# A nanobody against a Bacillota carrier domain-containing protein

The target is a carrier domain-containing protein from Bacillota.

Target sequence: MNNKLEGIFSGLVPPETLQQIACQYDDIADTNIKELGVDSLAIMELVLRIEESLDIIIDYETFSVEQVATPRLIMNMLASGQVS

Starting nanobody, numbered sequentially rather than by an antibody scheme: QVQLQESGGGLVQAGDSLRLSCAASGRTSGIRVVGWFRQAPGKEREFVAGISWSGGRTHYADFVKGRFTISRDNVKNTVYLQMNSLKPEDTAVYYCAALADDPDGPPGALYYYWGQGTQVTVSS

Predicted starting complex, target first:
Amino acid sequence: MNNKLEGIFSGLVPPETLQQIACQYDDIADTNIKELGVDSLAIMELVLRIEESLDIIIDYETFSVEQVATPRLIMNMLASGQVS
Amino acid sequence: QVQLQESGGGLVQAGDSLRLSCAASGRTSGIRVVGWFRQAPGKEREFVAGISWSGGRTHYADFVKGRFTISRDNVKNTVYLQMNSLKPEDTAVYYCAALADDPDGPPGALYYYWGQGTQVTVSS
């Protein structure tokens, strides 16, 4: 279902949470990723995966962790190809 | 398995600088990111700064940006936290943490590895 999104979260959340992201997206799309098990250091790995997926470099002078706070925000970023 | 050893903590005066080191050993090839956390008495452990193992991408907590710099020496497998303009409120135990894979674990799984911590005390 959400293969790009699944790749972003793989290894950063418990297996049951990864399955929700893959198969039950609407149930967790607006849940804060910290509640899904993504802590502060894991957010760095998540952002690195987004950069690789979009083939971009994120400008850390303007970047905020709130821009990746939920699966929906990450999905929108992946779909648009841009960091808002 | 990754092992982390912090060093460089101590007692300093407000306004001083201090450089913490985190030496990584064991299976360092699996490390993805390394960071510093701190915990003051009676407070929860909080993120300070992090650096990607490859590429050197950094991220800082809002409260320390501008005063602290995280860096990595790829040859020594060591991550540094340069702390400038120290304040009494920076007094805490500082912990190094790594997020790394385990080749014997599930594919893609990442695990935290923690150091023992090093005390930083800033007197007024």

All structures and binding effects here, however plausible, are computed rather than measured.

## CDR2 and the neighbouring strands

The first candidate swaps the nanobody's Ser52 to Ile and Ala97 to Met, and predicted affinity is about the same. In CDR2, residue 52 trades target Leu48 for Met44, while Met97, at the base of CDR3, settles against target Leu41, which alanine only grazed. Losses elsewhere, including the hydrogen bond from binder Tyr112 to target Asp39, may offset that added packing.

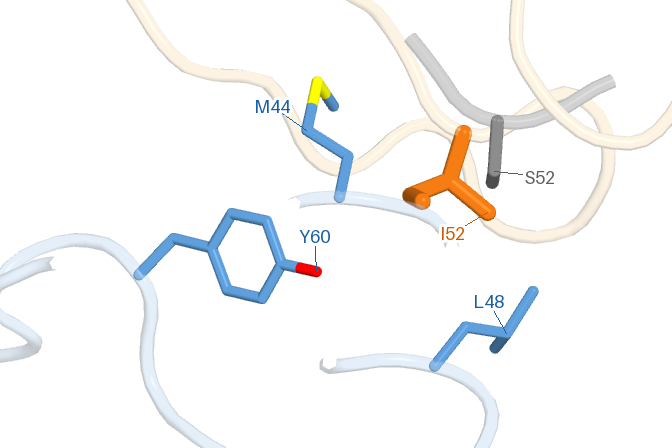
Ser52 to Ile beside target Met44, Leu48 and Tyr60, with the old side chain gray, the new one orange and target residues blue. These views use one predicted model apiece and draw its polar contacts as dashes; the text follows the consensus of the predictions, so the two can differ.

Swapping Ser52 to Val alone has a neutral predicted effect. Valine rests on target Leu48 as serine did and should suit a leucine better, but binder Arg57 loses its own contact with Leu48, perhaps cancelling the benefit.

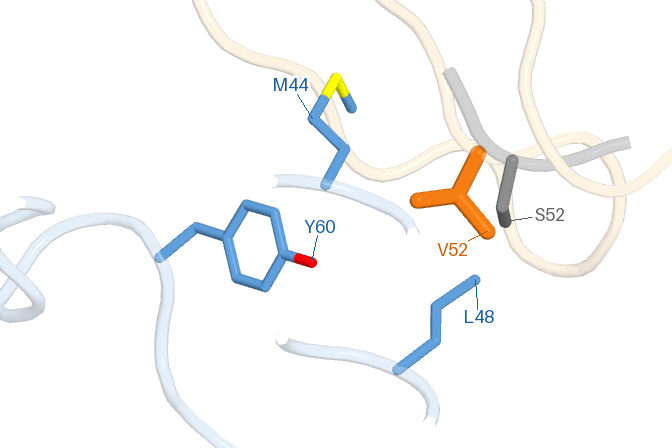
Ser52 to Val, with target Met44, Leu48 and Tyr60.

With Gly35 to Ile and Gly50 to Asp, the nanobody is less likely to bind, by the model. Both glycines, in CDR1 and CDR2 respectively, lie just within reach of target Leu41. The candidate cannot be placed reliably, so crowding, or a charge forced against a hydrophobic surface, is only a guess.

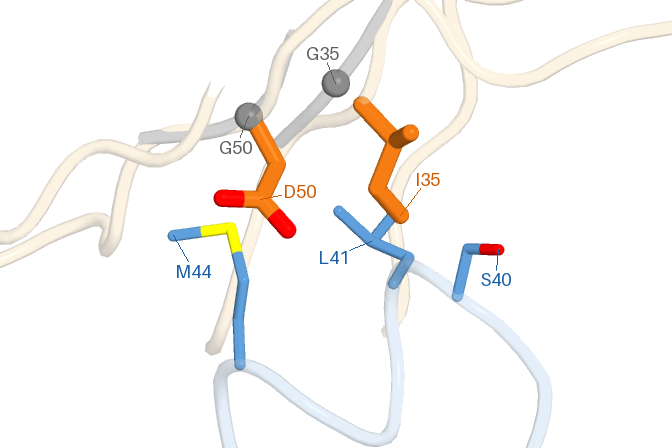
Gly35 to Ile and Gly50 to Asp, laid onto the parent's pose near target Ser40, Leu41 and Met44.

Changing Ser52 to Gly and Thr58 to Ala lowers predicted affinity. In the parent, Ser52 meets target Leu48, and Thr58 skims target Met44 and Tyr60. No dependable pose emerges, but trimming both side chains could cost packing and loosen CDR2.

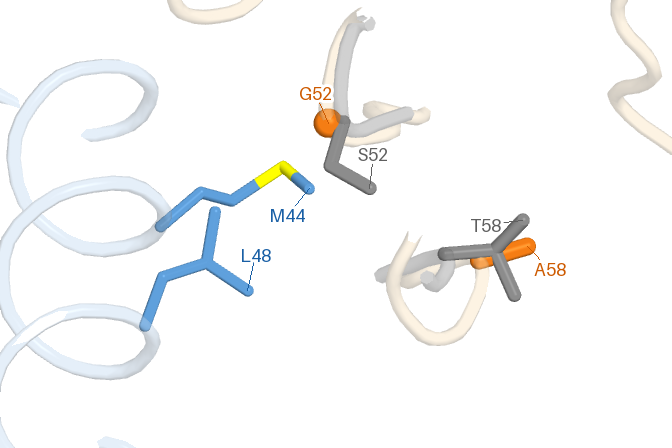
Ser52 to Gly and Thr58 to Ala, overlaid on the parent's pose with target Met44 and Leu48.

For Gly35 to Arg with Leu110 to Phe, the predicted effect is negative. The parent's Leu110, in CDR3, leans on target Leu12, but the new side chains cannot be located with confidence. Both candidates that enlarge residue 35 fare worse, suggesting little room there, although neither isolates that swap.

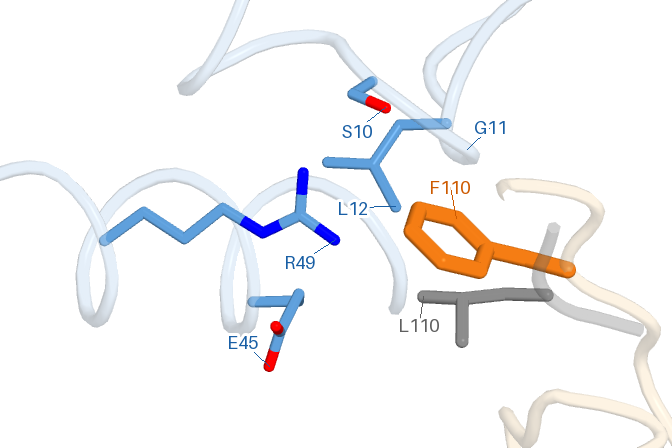
Leu110 to Phe on the parent's pose, with target Ser10, Gly11, Leu12, Glu45 and Arg49.

## Contacts with the target's acidic residues

Arg32 to His together with His59 to Phe leaves predicted affinity essentially unchanged. In CDR1, His32 replaces a salt bridge to target Glu45 with a hydrogen bond, and removes a positive charge from beside target Arg49, plausibly an even trade. In CDR2, Phe59 keeps target Met44 and exchanges Val65 for Tyr60.

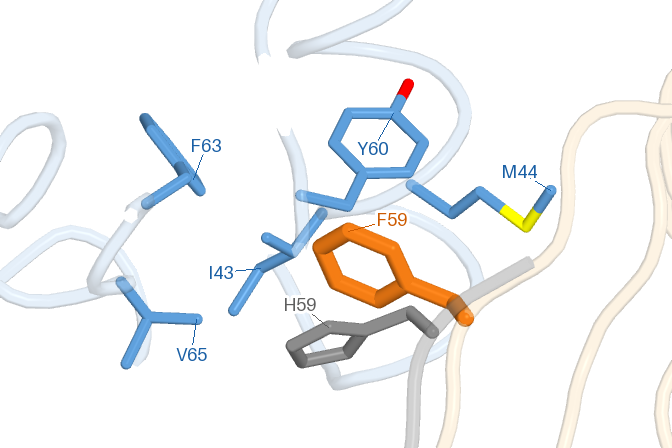
His59 to Phe among target Ile43, Met44, Tyr60, Phe63 and Val65.

The next candidate carries Arg57 to Asn and Leu99 to Lys, and the modelled interface holds level. Arg57 forms a salt bridge with target Glu51, bonds to the Ile58 backbone and lies against Leu48 and Tyr60; the shorter asparagine manages only a hydrogen bond to Glu51. Lys99 in CDR3 may compensate, keeping target Ala42 while adding Leu41 and a salt bridge to Asp39.

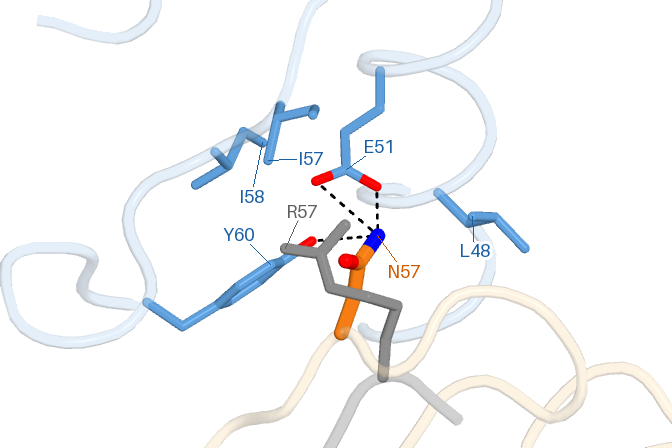
Arg57 to Asn, with target Leu48, Glu51, Ile57, Ile58 and Tyr60.

Tyr112 to Ile makes little difference to predicted binding. This CDR3 residue gives up its hydrogen bond to target Asp39 and most of its contact with Asp39 and Leu41. New packing elsewhere, including binder Val33 and Leu99 against target Glu45, may cover the loss.

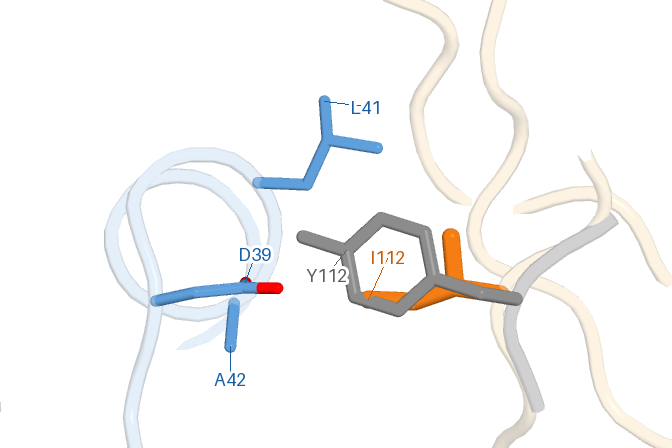
Tyr112 to Ile near target Asp39, Leu41 and Ala42.

After swapping Arg32 to Lys, the nanobody is about as likely to bind, by the model. Lysine keeps the charge but has no lasting target contact, so both the attraction to target Glu45 and the likely repulsion from Arg49 disappear. The pose shifts, bringing framework Phe47 onto target Met44. The starting design is still the parent.

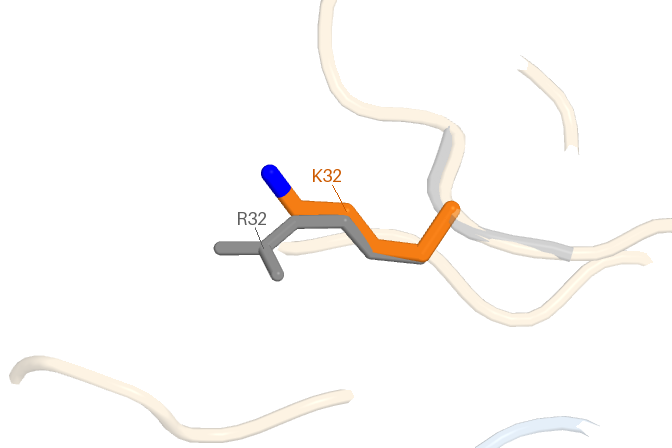
Arg32 to Lys, with the old binder laid onto the new pose and no target residue close enough to draw.

## CDR3 and its partners in the other loops

Leu110 to Ile has a large positive predicted effect, and this candidate becomes the parent. The side chain leaves target Leu12 for Gly11 and Glu45, spanning a loop and a helix. Binder Val33 also gains Glu45, and Arg32 no longer sits close to target Arg49, though binder Arg57 and Tyr112 lose some packing. Since leucine and isoleucine are isomers, shape is the likely cause: branching nearer the backbone may seat the loop better.

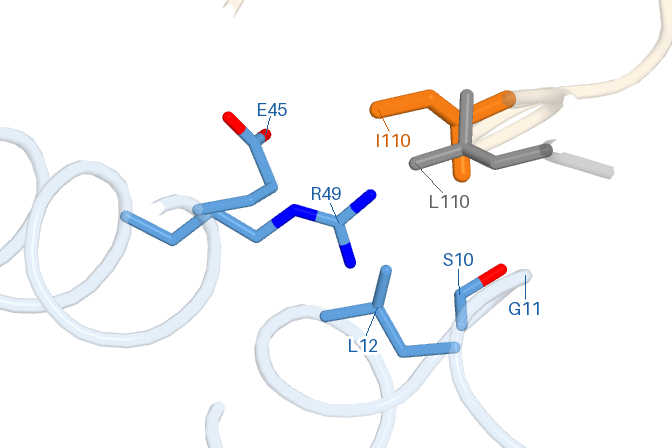
Leu110 to Ile, with target Ser10, Gly11, Leu12, Glu45 and Arg49.

When Arg32 goes to Ala and Tyr112 to Leu, the modelled interface deteriorates sharply. In this parent, Arg32 forms salt bridges with both target Glu45 and Glu52, and Tyr112 hydrogen-bonds to target Asp39. Neither replacement can make such bonds, and the candidate has no trustworthy pose. Each position tolerated losing its bond earlier, so either the double loss matters or this parent depends on them more.

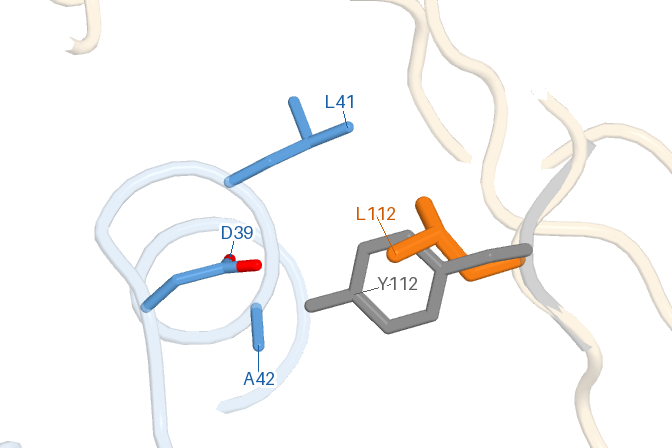
Tyr112 to Leu, superimposed on the parent's pose with target Asp39, Leu41 and Ala42.

Tyr112 to His leaves predicted affinity about where it was. Histidine preserves the hydrogen bond to target Asp39 without tyrosine's packing against it, which suggests the larger ring contributes little.

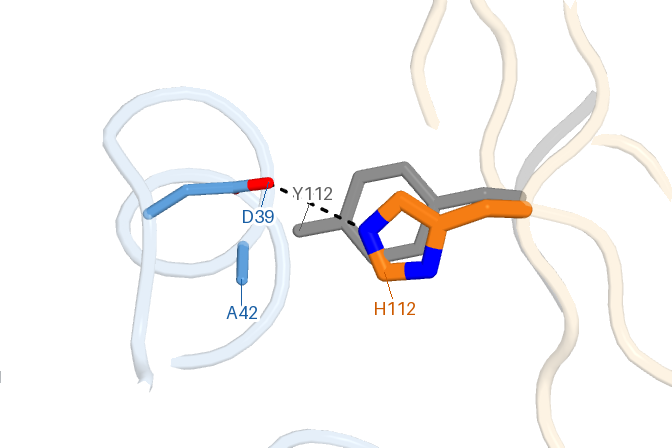
Tyr112 to His beside target Asp39 and Ala42.

Swapping Arg57 to Gly and Tyr112 to Gly gives lower predicted affinity. The links to target Glu51, Ile58, Tyr60 and Asp39 all go, and binder Leu99 slips off target Ala42. Unlike the earlier Asn57 and Ile112 candidates, this one gains no firm contact in return, which probably explains the difference.

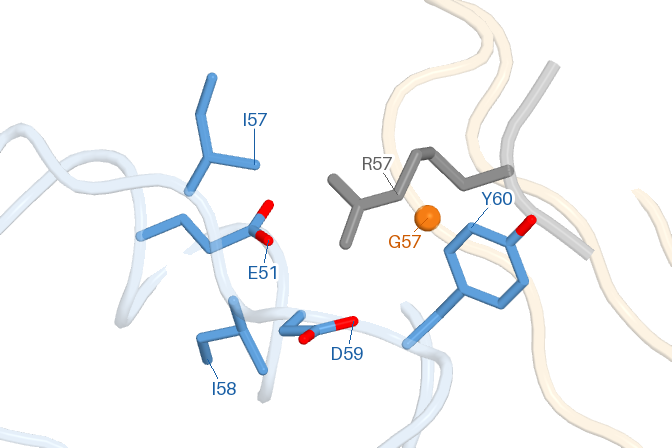
Arg57 to Gly, with target Glu51, Ile57, Ile58, Asp59 and Tyr60.

With Leu99 to Ile and Ile110 to Thr, the modelled interface improves, and both swaps carry forward. Ile99 retains the parent's contacts with target Leu41 and Ala42 and adds Leu12 and Glu45. Thr110 exchanges packing on target Gly11 and Glu45 for a hydrogen bond to Arg49, while keeping a branched beta carbon. The two may divide the work, though neither can be credited alone. Framework Phe37 also reaches target Asp39, and the gain comes despite binder Asp101 approaching the like-charged target Glu45.

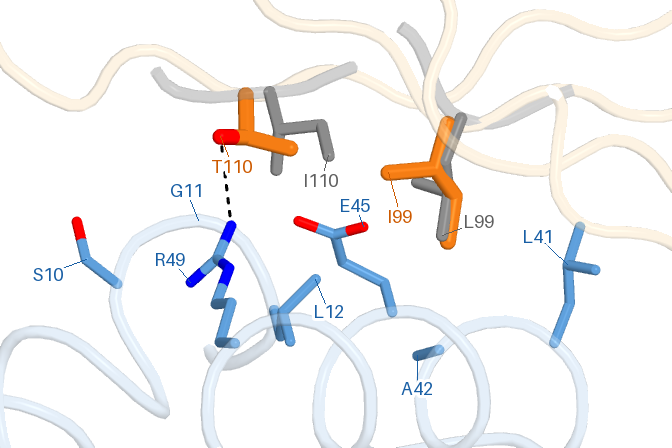
Leu99 to Ile and Ile110 to Thr, with target Ser10, Gly11, Leu12, Leu41, Ala42, Glu45 and Arg49.

## Along the target helix and out to the rim

Thr58 to Phe is neutral for predicted binding. Threonine only brushes target Tyr60, and even the much larger ring makes just glancing contact with Tyr60 and Met44, so it probably buries little extra surface.

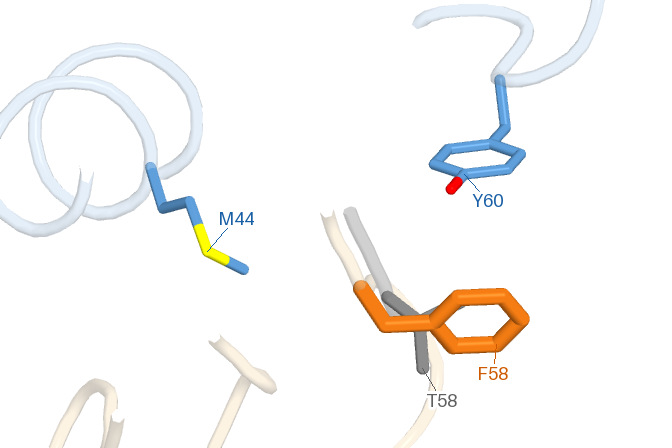
Thr58 to Phe near target Met44 and Tyr60.

Pairing Val34 to Ile with Ile51 to Val leaves the modelled interface much as it was. Before and after, residue 34 scarcely reaches target Leu41, and residue 51 scarcely reaches target Met44. These positions usually point into a nanobody's own core, which would explain the indifference.

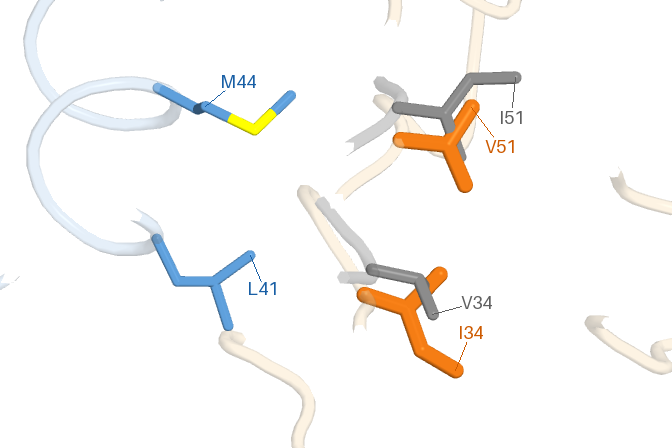
Val34 to Ile and Ile51 to Val, with target Leu41 and Met44.

Ser52 to Thr with Tyr112 to Arg raises predicted affinity, making this the new parent. Ser52 has by now only marginal contact with target Met44 and Leu48, and threonine, with its extra methyl, restores packing on Leu48. Arg112 turns the hydrogen bond with target Asp39 into a salt bridge. Either swap, or both, could supply the gain.

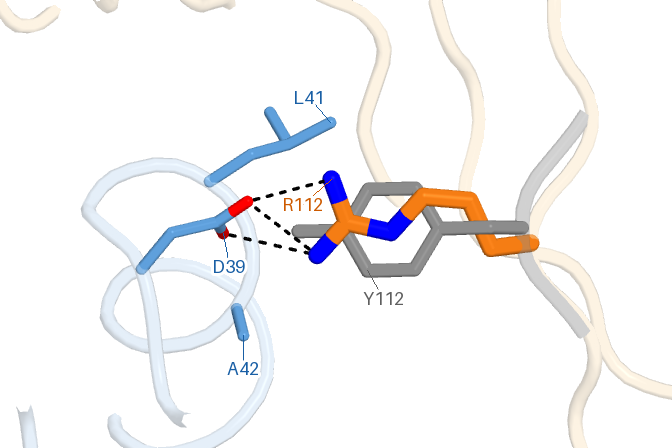
Tyr112 to Arg beside target Asp39, Leu41 and Ala42.

Asp104 to Tyr has no appreciable predicted effect and is not kept. Neither side chain at this CDR3 position holds a contact with the target, so its charge and size probably matter little.

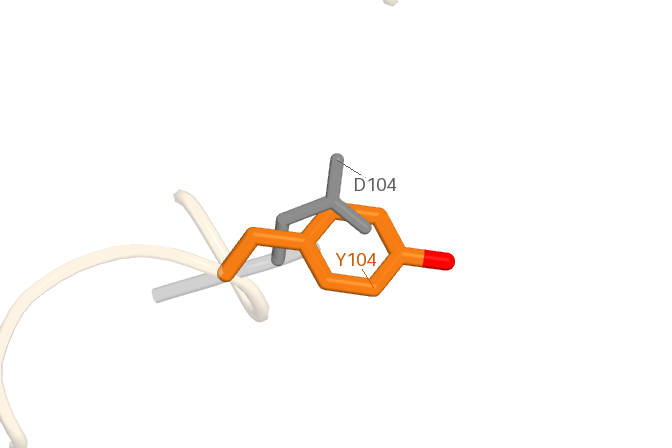
Asp104 to Tyr, with no target residue near enough to draw.

## The whole interface

The best design carries Ser52 to Thr, Leu99 to Ile, Leu110 to Thr (by way of Ile) and Tyr112 to Arg. Its interface is confidently modelled, and its predicted affinity is far higher than the starting nanobody's.

Final sequence: QVQLQESGGGLVQAGDSLRLSCAASGRTSGIRVVGWFRQAPGKEREFVAGITWSGGRTHYADFVKGRFTISRDNVKNTVYLQMNSLKPEDTAVYYCAAIADDPDGPPGATYRYWGQGTQVTVSS

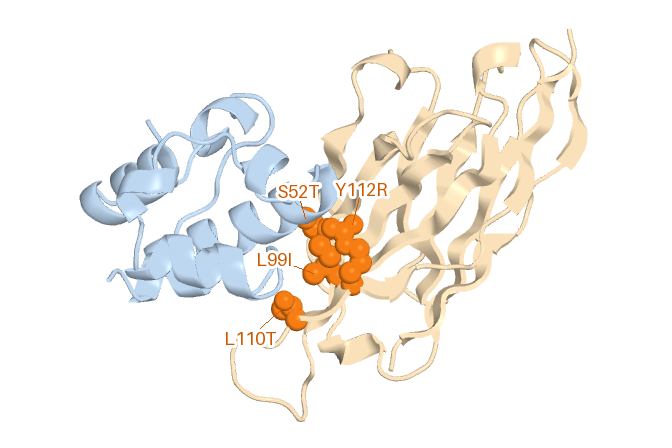
The final complex, with the target pale blue, the binder pale orange and side chains that differ from the start as orange spheres.

The predictions favor a hydrophobic centre covering the target's helical Leu41, Ala42, Met44 and Leu48, supplied here by binder Val33, Phe37, Phe47, Thr52, His59 and Ile99. Around it, they favor positive partners for the target's acids: Arg32 for Glu45 and Glu52, Arg57 for Glu51, and Arg112 for Asp39. Some of these bonds appear tradeable when other contacts compensate.

At binder position 110, they favor a beta-branched side chain. Isoleucine gives the only gain traceable to a single swap, and threonine, bonded to target Arg49, does better still when accompanied by Ile99.

On the evidence of paired swaps, the predictions argue against bulky or charged replacements for binder Gly35 and Gly50, against trimming residues 52 and 58 together, and against removing the partners of several target acids at once. Extra aromatic bulk at 58 or 104 brings no predicted benefit.